# Designing an antibody Fv against a thioredoxin-like protein

The target is a thioredoxin-like fold domain-containing protein from Hyphomicrobiales.

Target sequence: MCAALLLAGAIGSARAAELLYVHDTGCPYCRAFDEQVRPAYGKTPEGRRAPLRQVEFRSTDLAAFALKRPVRYTPTFILVEGGTEIGRIEGFPGDEFFWSRLGQLLESVP

Starting Fv, numbered sequentially along each chain: VH: EVQLQQSGAEVVRSGASVKLSCTASGFTISDLYMHWVKQRPEKGLEWIGWILGGDTTKYVPKFQGKATMTADTSSNTAYLQLSSLTSEDTAVYYCNAGDHTSSDWISYWGQGTLVTVSA VL: DIVMTQSQKFMSTSVGDRVSITCKASQNIESYLAWYQQKPGQSPKLMIYSASKRYTGVPDRFTGSGSGTDFTLTISNMQSEDLADYFCQQLYNPPLTFGAGTKLELK

Backbone model:
Amino acid sequence: MCAALLLAGAIGSARAAELLYVHDTGCPYCRAFDEQVRPAYGKTPEGRRAPLRQVEFRSTDLAAFALKRPVRYTPTFILVEGGTEIGRIEGFPGDEFFWSRLGQLLESVP
Amino acid sequence: EVQLQQSGAEVVRSGASVKLSCTASGFTISDLYMHWVKQRPEKGLEWIGWILGGDTTKYVPKFQGKATMTADTSSNTAYLQLSSLTSEDTAVYYCNAGDHTSSDWISYWGQGTLVTVSA
Amino acid sequence: DIVMTQSQKFMSTSVGDRVSITCKASQNIESYLAWYQQKPGQSPKLMIYSASKRYTGVPDRFTGSGSGTDFTLTISNMQSEDLADYFCQQLYNPPLTFGAGTKLELK
């Protein structure tokens, strides 16, 4: 009973999808994302599926996640499920690029 | 020591294409934003665009279709191709990169490549 | 796009003078501004970043100031090797646009 309840609770909370937004204050390409996409992100189906979580490029907060490789660029967007990287989008050349890549990543998540 | 070494001056005919190179030493080009800048004496410095990781590109709209940025990570070399050349394309072209500090995104410059477009 | 305006194309000066070069942004860019020096036949050289911070090896006679939209590069005790083109660049939002430049000339 107690073990089954703990596993169900842990499984439920550990499997939430998130889009990590690896950010650096000095990054002009991050400001472009913040202006072009971020204001409306949470109102989209994609944004409700994978809420945005900002993580600073040089912070220890990234250590909480199982990433496939180190982050070398900002912005970098990492789709995680249960704290494990599913895939990433490196750089932000514009909103069309971002949405296309995010759509592809979300199709790979059951 | 970081160095960006650009290819030599080019004299090309109007309507032709040219491909310029920028070879990096002291860092791996796939780790940084590589930028291209055009300089004409009367027009100053114009940003063309950037390439990240050897494949992700962004162009300023006036250079869409004029400029093509590529990279070859095996030779640590970035390329700028200019097509349908006109006299307006006569300029010095620079590659540049930065060390990703918050305010130092373009601290390293190549020596520049003069492109002269003849009639 | 953010337009960077350097209103003076040329400035006449003498060795020992205090010279101030201005740059105005078309919108608030906070302090994300760099200053470059370019001598004939050479590539640009970063002098100032973050509006006021001197890059490595830059003499302390070069001082950057300003924030928001109005920026100034000041050269105190001008030296002959300081004769060059000077231009600003915003690093706030792409495209990372440049000013047209200000050329320092001897009187």

All structures and outcomes below are computed predictions, and none has been measured.

## 1. H:Y33→I and L:L96→P

If the binder takes on H:Y33→I in CDR-H1 and L:L96→P in CDR-L3, its engagement with the target is predicted to be severely impaired. (H: and L: mark the heavy and light chains; target residues have no prefix.)

Originally, H:Y33 rests against Y29 and hydrogen-bonds to the T74 backbone, while L:L96 meets P28. Isoleucine lacks the ring and hydroxyl, and proline constrains the loop. The variant cannot be placed reliably on the target, and either substitution could be responsible. The starting design stays.

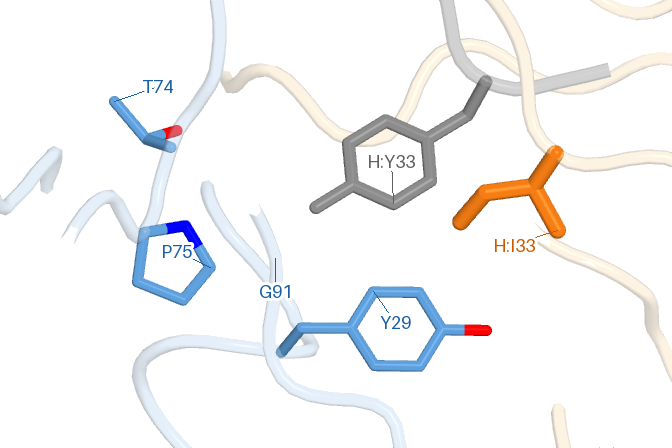
H:Y33→I beside target Y29, T74, P75 and G91, with the old side chain gray, the new one orange and target residues blue. Dashes in these pictures mark polar contacts in a single prediction; the text follows the consensus of the predictions, so the two can differ.

## 2. H:T56→V

Here H:T56→V in CDR-H2 is examined. Predicted binding is essentially unaffected. Valine resembles threonine in shape and lies against the same P93 and F97, suggesting that this nonpolar patch has little use for the hydroxyl. Threonine is kept.

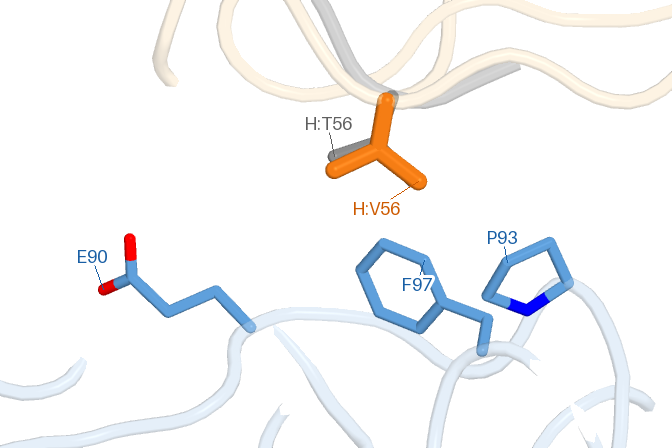
H:T56→V with target E90, P93 and F97.

## 3. L:Y32→T

Modeling suggests that, upon L:Y32→T in CDR-L1, the binder roughly retains its affinity. Tyrosine hydrogen-bonds to the T25 backbone and covers G26 and R31, whereas the shorter threonine only grazes R31. The backbone hydrogen bond from L:L91 to R31 also disappears. These contacts apparently contribute little, but without a gain the substitution is dropped.

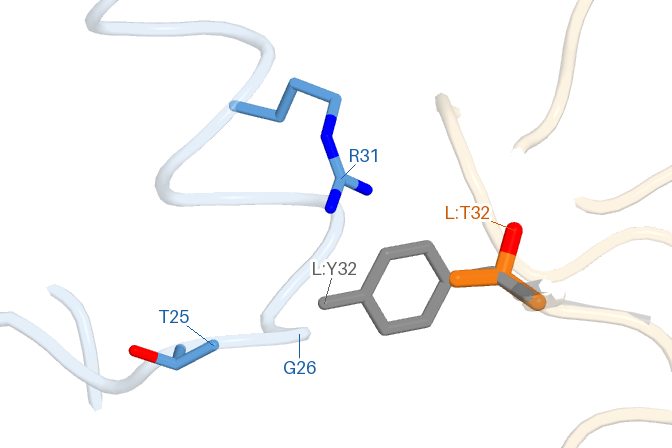
L:Y32→T with target T25, G26 and R31.

## 4. H:Y33→F and H:K58→Y

The variant with H:Y33→F in CDR-H1 and H:K58→Y in CDR-H2, modelled with the target, is seemingly a weaker binder. Phenylalanine still meets Y29 but has no hydroxyl for the T74 backbone. H:Y58 stays against P93 without lysine's hydrogen bond to its backbone.

Among other shifts, H:S30 loses its hydrogen bond to Y73 and H:D104 gains a salt bridge with R58. This step cannot separate the two substitutions, and the pair is discarded.

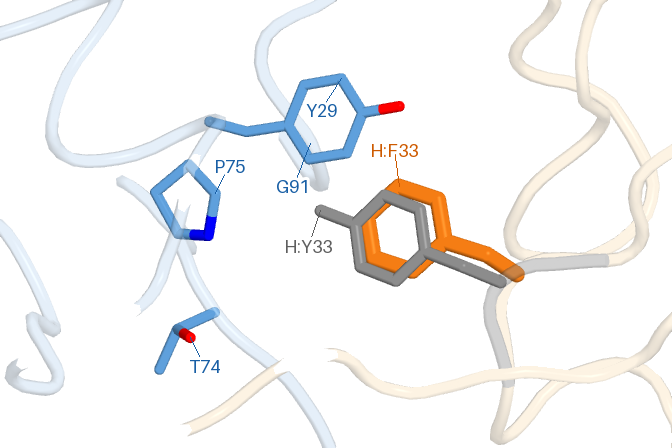
H:Y33→F with target Y29, T74, P75 and G91.

## 5. L:P94→Q

The bottom line on L:P94→Q in CDR-L3 is improved predicted binding. Proline touches P28, Y29 and A32, while glutamine keeps only Y29. Elsewhere, H:S102 gains hydrogen bonding to D24, H:H35 loses its bond to Y29, and H:W105 leaves C27 and P28. Replacing a rigid proline with a flexible, polar residue may let the loops settle more favorably. This becomes the best design so far.

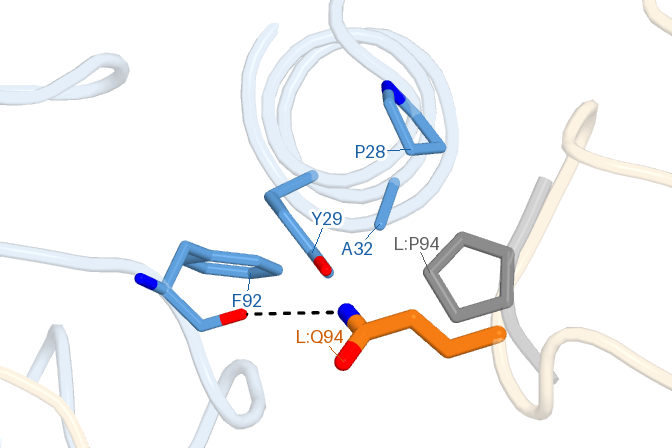
L:P94→Q with target P28, Y29, A32 and F92.

## 6. H:Y33→I

If the binder now takes on H:Y33→I alone, its engagement is expected to be greatly impaired. No reliable complex emerges, so this substitution is damaging even without the proline of step 1. A branched aliphatic side chain probably cannot replace either the ring against Y29 or the hydrogen bond to T74. Tyrosine stays.

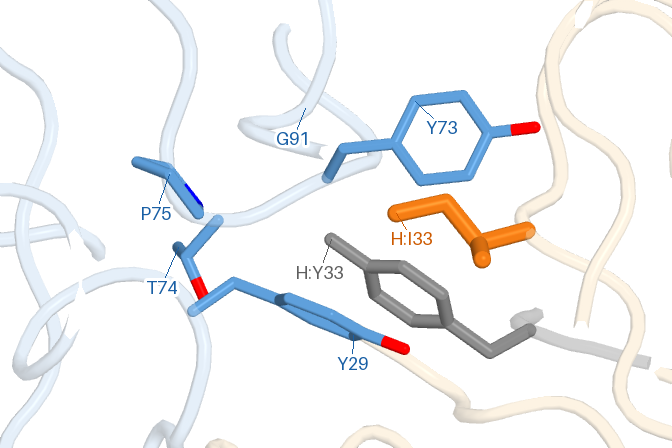
H:Y33→I with target Y29, Y73, T74, P75 and G91.

## 7. H:L52→F

Here H:L52→F in CDR-H2 is examined. Predicted binding is sharply diminished. Leucine sits against Y73, but the variant's placement is too uncertain to assign contacts. One plausible reading is that the larger, stiffer ring does not fit, although it too is hydrophobic. Leucine stays.

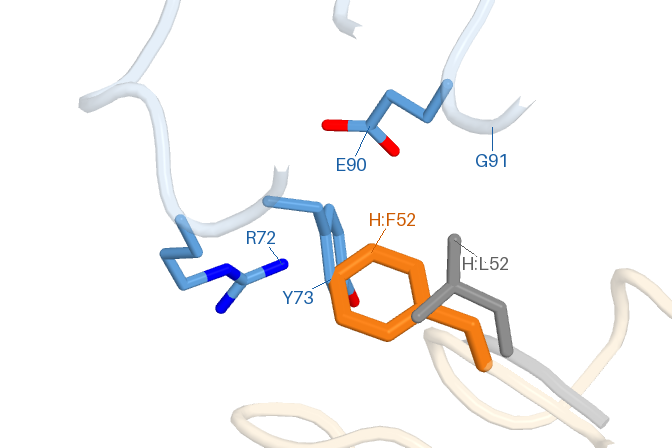
H:L52→F laid onto the earlier design's pose, with target R72, Y73, E90 and G91.

## 8. H:L32→F and H:D55→G

Modeling suggests that, upon H:L32→F in CDR-H1 and H:D55→G in CDR-H2, the binder gains affinity. Before and after, the first position only brushes Y73 and the second has no lasting target contact. Their neighbors change, however: H:Y33 now leans on Y73, and the H:G53 backbone hydrogen-bonds to it.

The benefit may come from reshaped loops, through added bulk, greater backbone freedom or removal of a charge. Neither substitution can be credited alone, and both enter the best design so far.

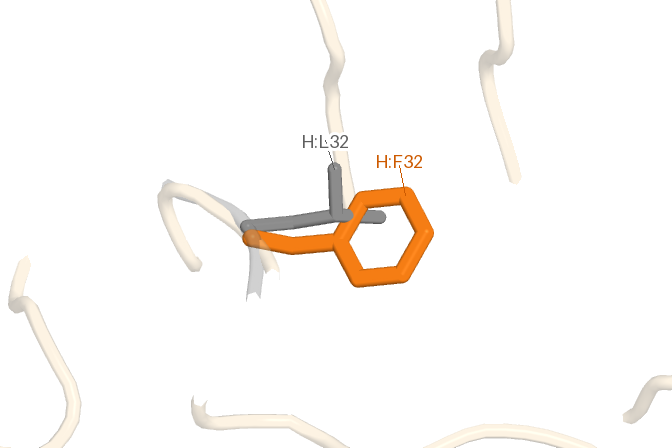
H:L32→F, with no target residue near enough to be drawn.

## 9. L:L91→S

The L:L91→S variant in CDR-L3, modelled with the target, is seemingly a much weaker binder. The hydrogen bond to R31 survives, since it uses the binder's backbone. Elsewhere, H:W50 loses F92 and L:L96 loses P28, although H:W50 gains a hydrogen bond to Y29 and H:L52 reaches E90.

The position's own contacts do not explain the loss. Leucine's bulk may support the surrounding loops in a way that small, polar serine cannot. Leucine is retained.

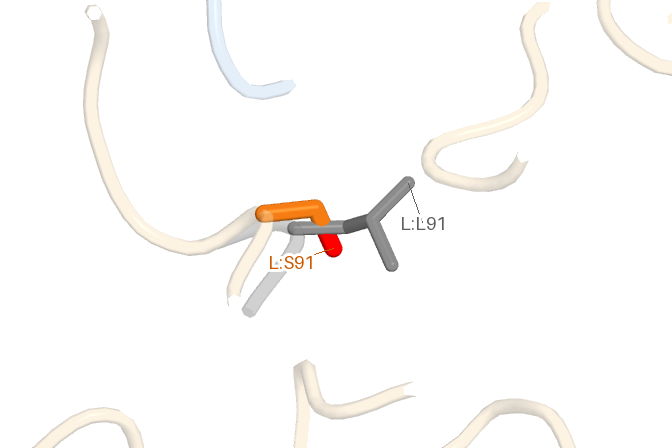
L:L91→S, with no target residue close enough to show.

## 10. H:S102→H

The bottom line on H:S102→H in CDR-H3 is little change in predicted binding. Serine only skims D24 in this comparison. Histidine lays its ring against F57 while H:T101 loses that contact, so one residue may simply be standing in for another. Serine stays.

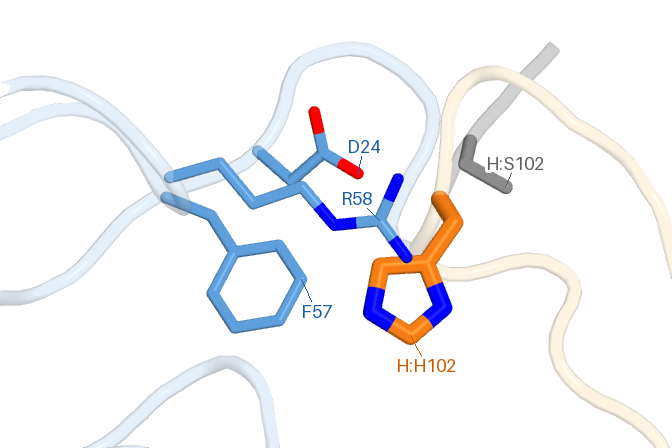
H:S102→H with target D24, F57 and R58.

## 11. H:W50→L

If the binder takes on H:W50→L in CDR-H2, its engagement is predicted to be badly impaired. The broad indole spans Y29, F92 and P93, whereas leucine scarcely reaches Y29 and P93. H:T56 and H:K58 also lose their hold on P93. New contacts, including H:L52 against P93 and a hydrogen bond from H:Y33 to the F92 backbone, apparently cannot compensate. This patch seems to need a large, flat side chain, and tryptophan is kept.

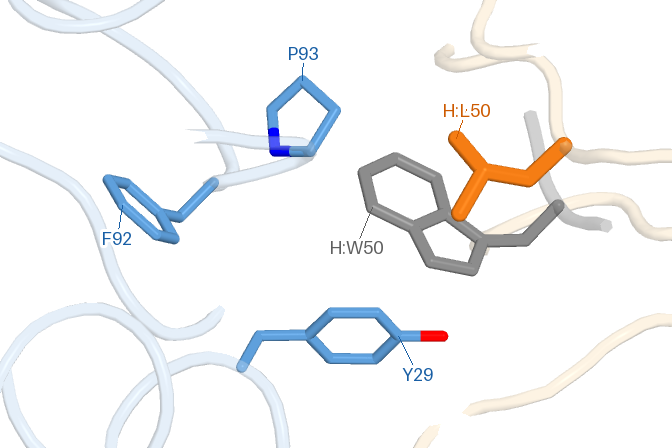
H:W50→L with target Y29, F92 and P93.

## 12. L:Y32→R

Here L:Y32→R in CDR-L1 is examined. Computed binding is about the same. Tyrosine lies against G26 and R31; arginine keeps G26 and hydrogen-bonds to its backbone. L:L91 loses its bond to R31, while H:H100 gains contact with F57, Y73 and T74. Together with step 3, this suggests a position tolerant of quite different side chains. Tyrosine remains.

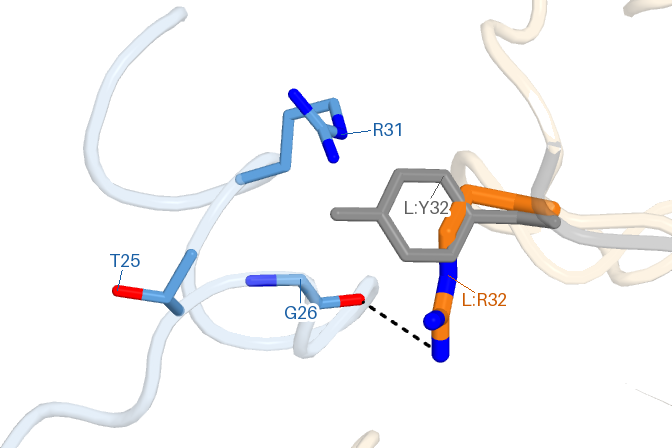
L:Y32→R with target T25, G26 and R31.

## 13. H:K58→Y

Modeling suggests that, upon H:K58→Y in CDR-H2, the binder gains affinity. Lysine's hydrogen bond to the P93 backbone goes, but tyrosine still rests on P93, and aromatic rings generally pair well with proline. The gain may also arise farther away: H:D31 presses against R72, H:D104 forms a salt bridge with R58, and L:Y32 hydrogen-bonds to the T25 backbone.

This becomes the best design so far. It also points to H:Y33→F as the likely liability in step 4, although the surrounding sequence has since changed.

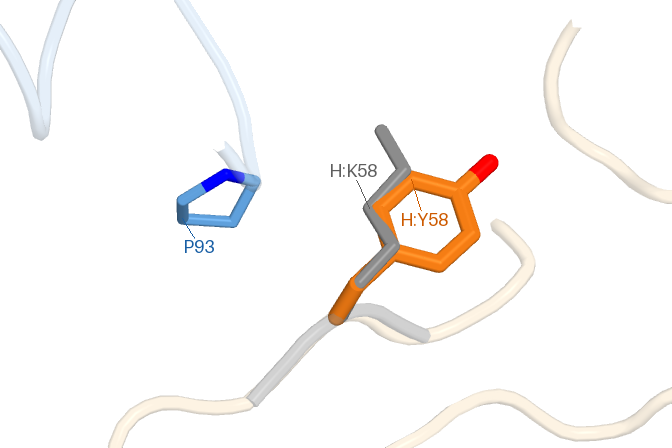
H:K58→Y with target P93.

## 14. L:Q94→E

The L:Q94→E variant in CDR-L3, modelled with the target, is seemingly a weaker binder. By now glutamine both touches Y29 and hydrogen-bonds to the F92 backbone. Glutamate keeps only Y29, probably because its carboxylate cannot donate a hydrogen bond as the amide does; burying a charge may add to the cost. Meanwhile H:D31 loosens against R72 and H:T101 meets D24. Glutamine stays.

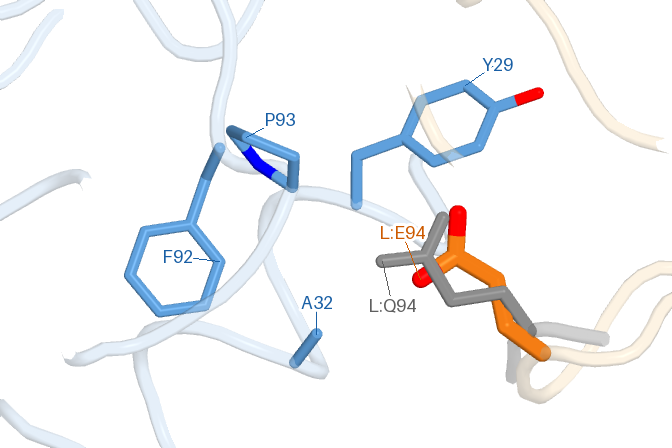
L:Q94→E with target Y29, A32, F92 and P93.

## 15. H:F32→Y

The bottom line on H:F32→Y in CDR-H1 is essentially unchanged predicted binding. Either ring makes only glancing contact with Y73, and the added hydroxyl finds no target partner. H:T101 gains contact with D24 without evident benefit. Phenylalanine is kept.

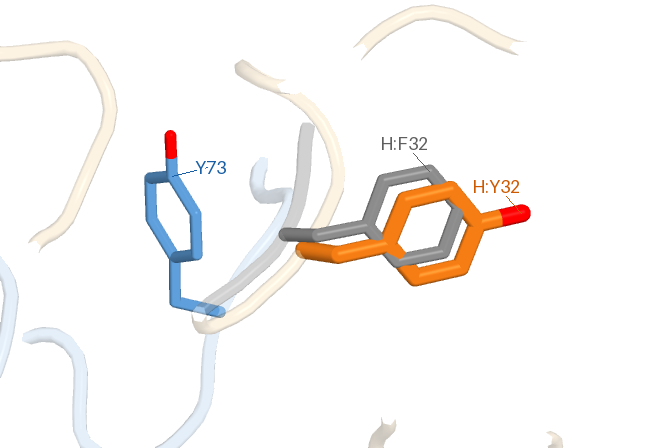
H:F32→Y with target Y73.

## 16. H:T101→V

If the binder takes on H:T101→V in CDR-H3, its engagement is expected to be largely preserved. Both side chains sit against F57, suggesting that shape matters more here than the hydroxyl. The packing of H:D31 against R72 and the salt bridge from H:D104 to R58 vanish at no clear cost, which cautions against crediting them for step 13. Threonine stays.

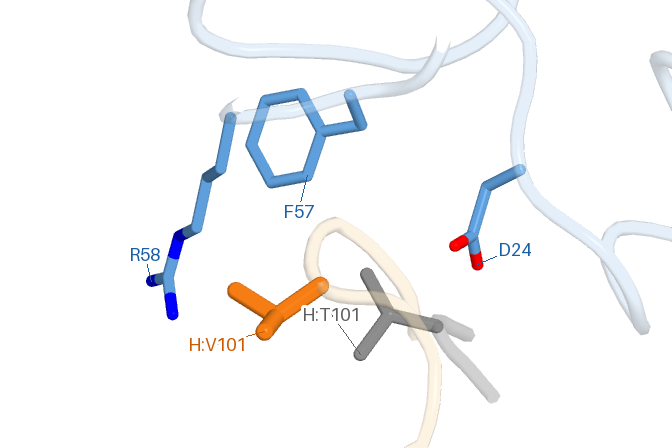
H:T101→V with target D24, F57 and R58.

## 17. L:Y92→H

Here L:Y92→H in CDR-L3 is examined. Predicted binding is practically unaffected. Both residues lie against R31 and hydrogen-bond to it through their own backbone, so the smaller ring appears sufficient. The substitution is not carried forward.

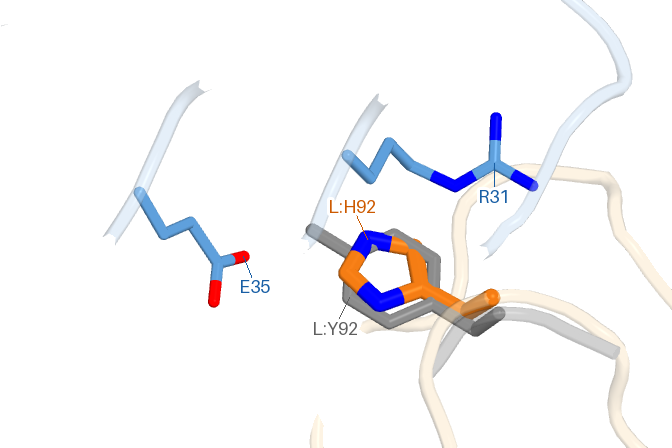
L:Y92→H with target R31 and E35.

## The resulting design

The best design overall comes from step 13 and carries H:L32→F, H:D55→G, H:K58→Y and L:P94→Q. It is predicted to bind far better than the start, and its interface is modelled with confidence.

Final sequence: VH: EVQLQQSGAEVVRSGASVKLSCTASGFTISDFYMHWVKQRPEKGLEWIGWILGGGTTYYVPKFQGKATMTADTSSNTAYLQLSSLTSEDTAVYYCNAGDHTSSDWISYWGQGTLVTVSA VL: DIVMTQSQKFMSTSVGDRVSITCKASQNIESYLAWYQQKPGQSPKLMIYSASKRYTGVPDRFTGSGSGTDFTLTISNMQSEDLADYFCQQLYNQPLTFGAGTKLELK

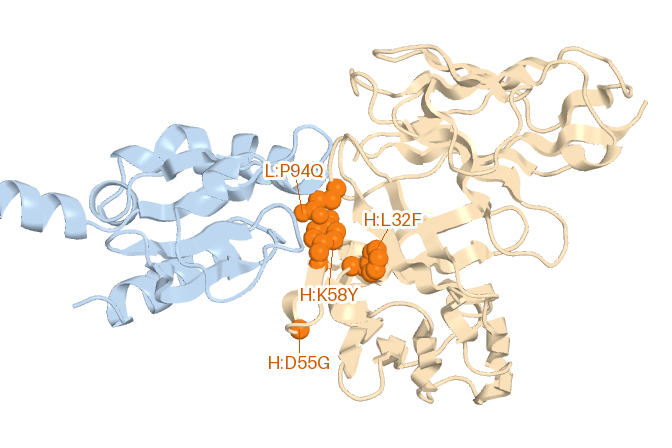
The whole final complex, with the target pale blue, the binder pale orange and side chains that differ from the start as orange spheres.

## What this target wants from a binder

The predictions favor an aromatic core around target Y29, Y73, F92 and P93. H:Y33 supplies a ring and a hydroxyl for the T74 backbone, H:W50 spans Y29, F92 and P93, and H:Y58 rests on P93. Around them, the models prefer leucine at H:52 beside Y73, leucine at L:91, and a neutral amide at L:94 that can donate a hydrogen bond to the F92 backbone. H:F32 and H:G55 are favored as a pair, probably through loop shape.

Positions H:32, H:56, H:101, H:102, L:32 and L:92 each accept an alternative with little predicted change. The predictions argue against swapping the rings at H:33 or H:50 for aliphatic side chains, enlarging H:52 to phenylalanine, shrinking L:91 to serine, placing a negative charge at L:94 and, less certainly, removing the hydroxyl of H:Y33.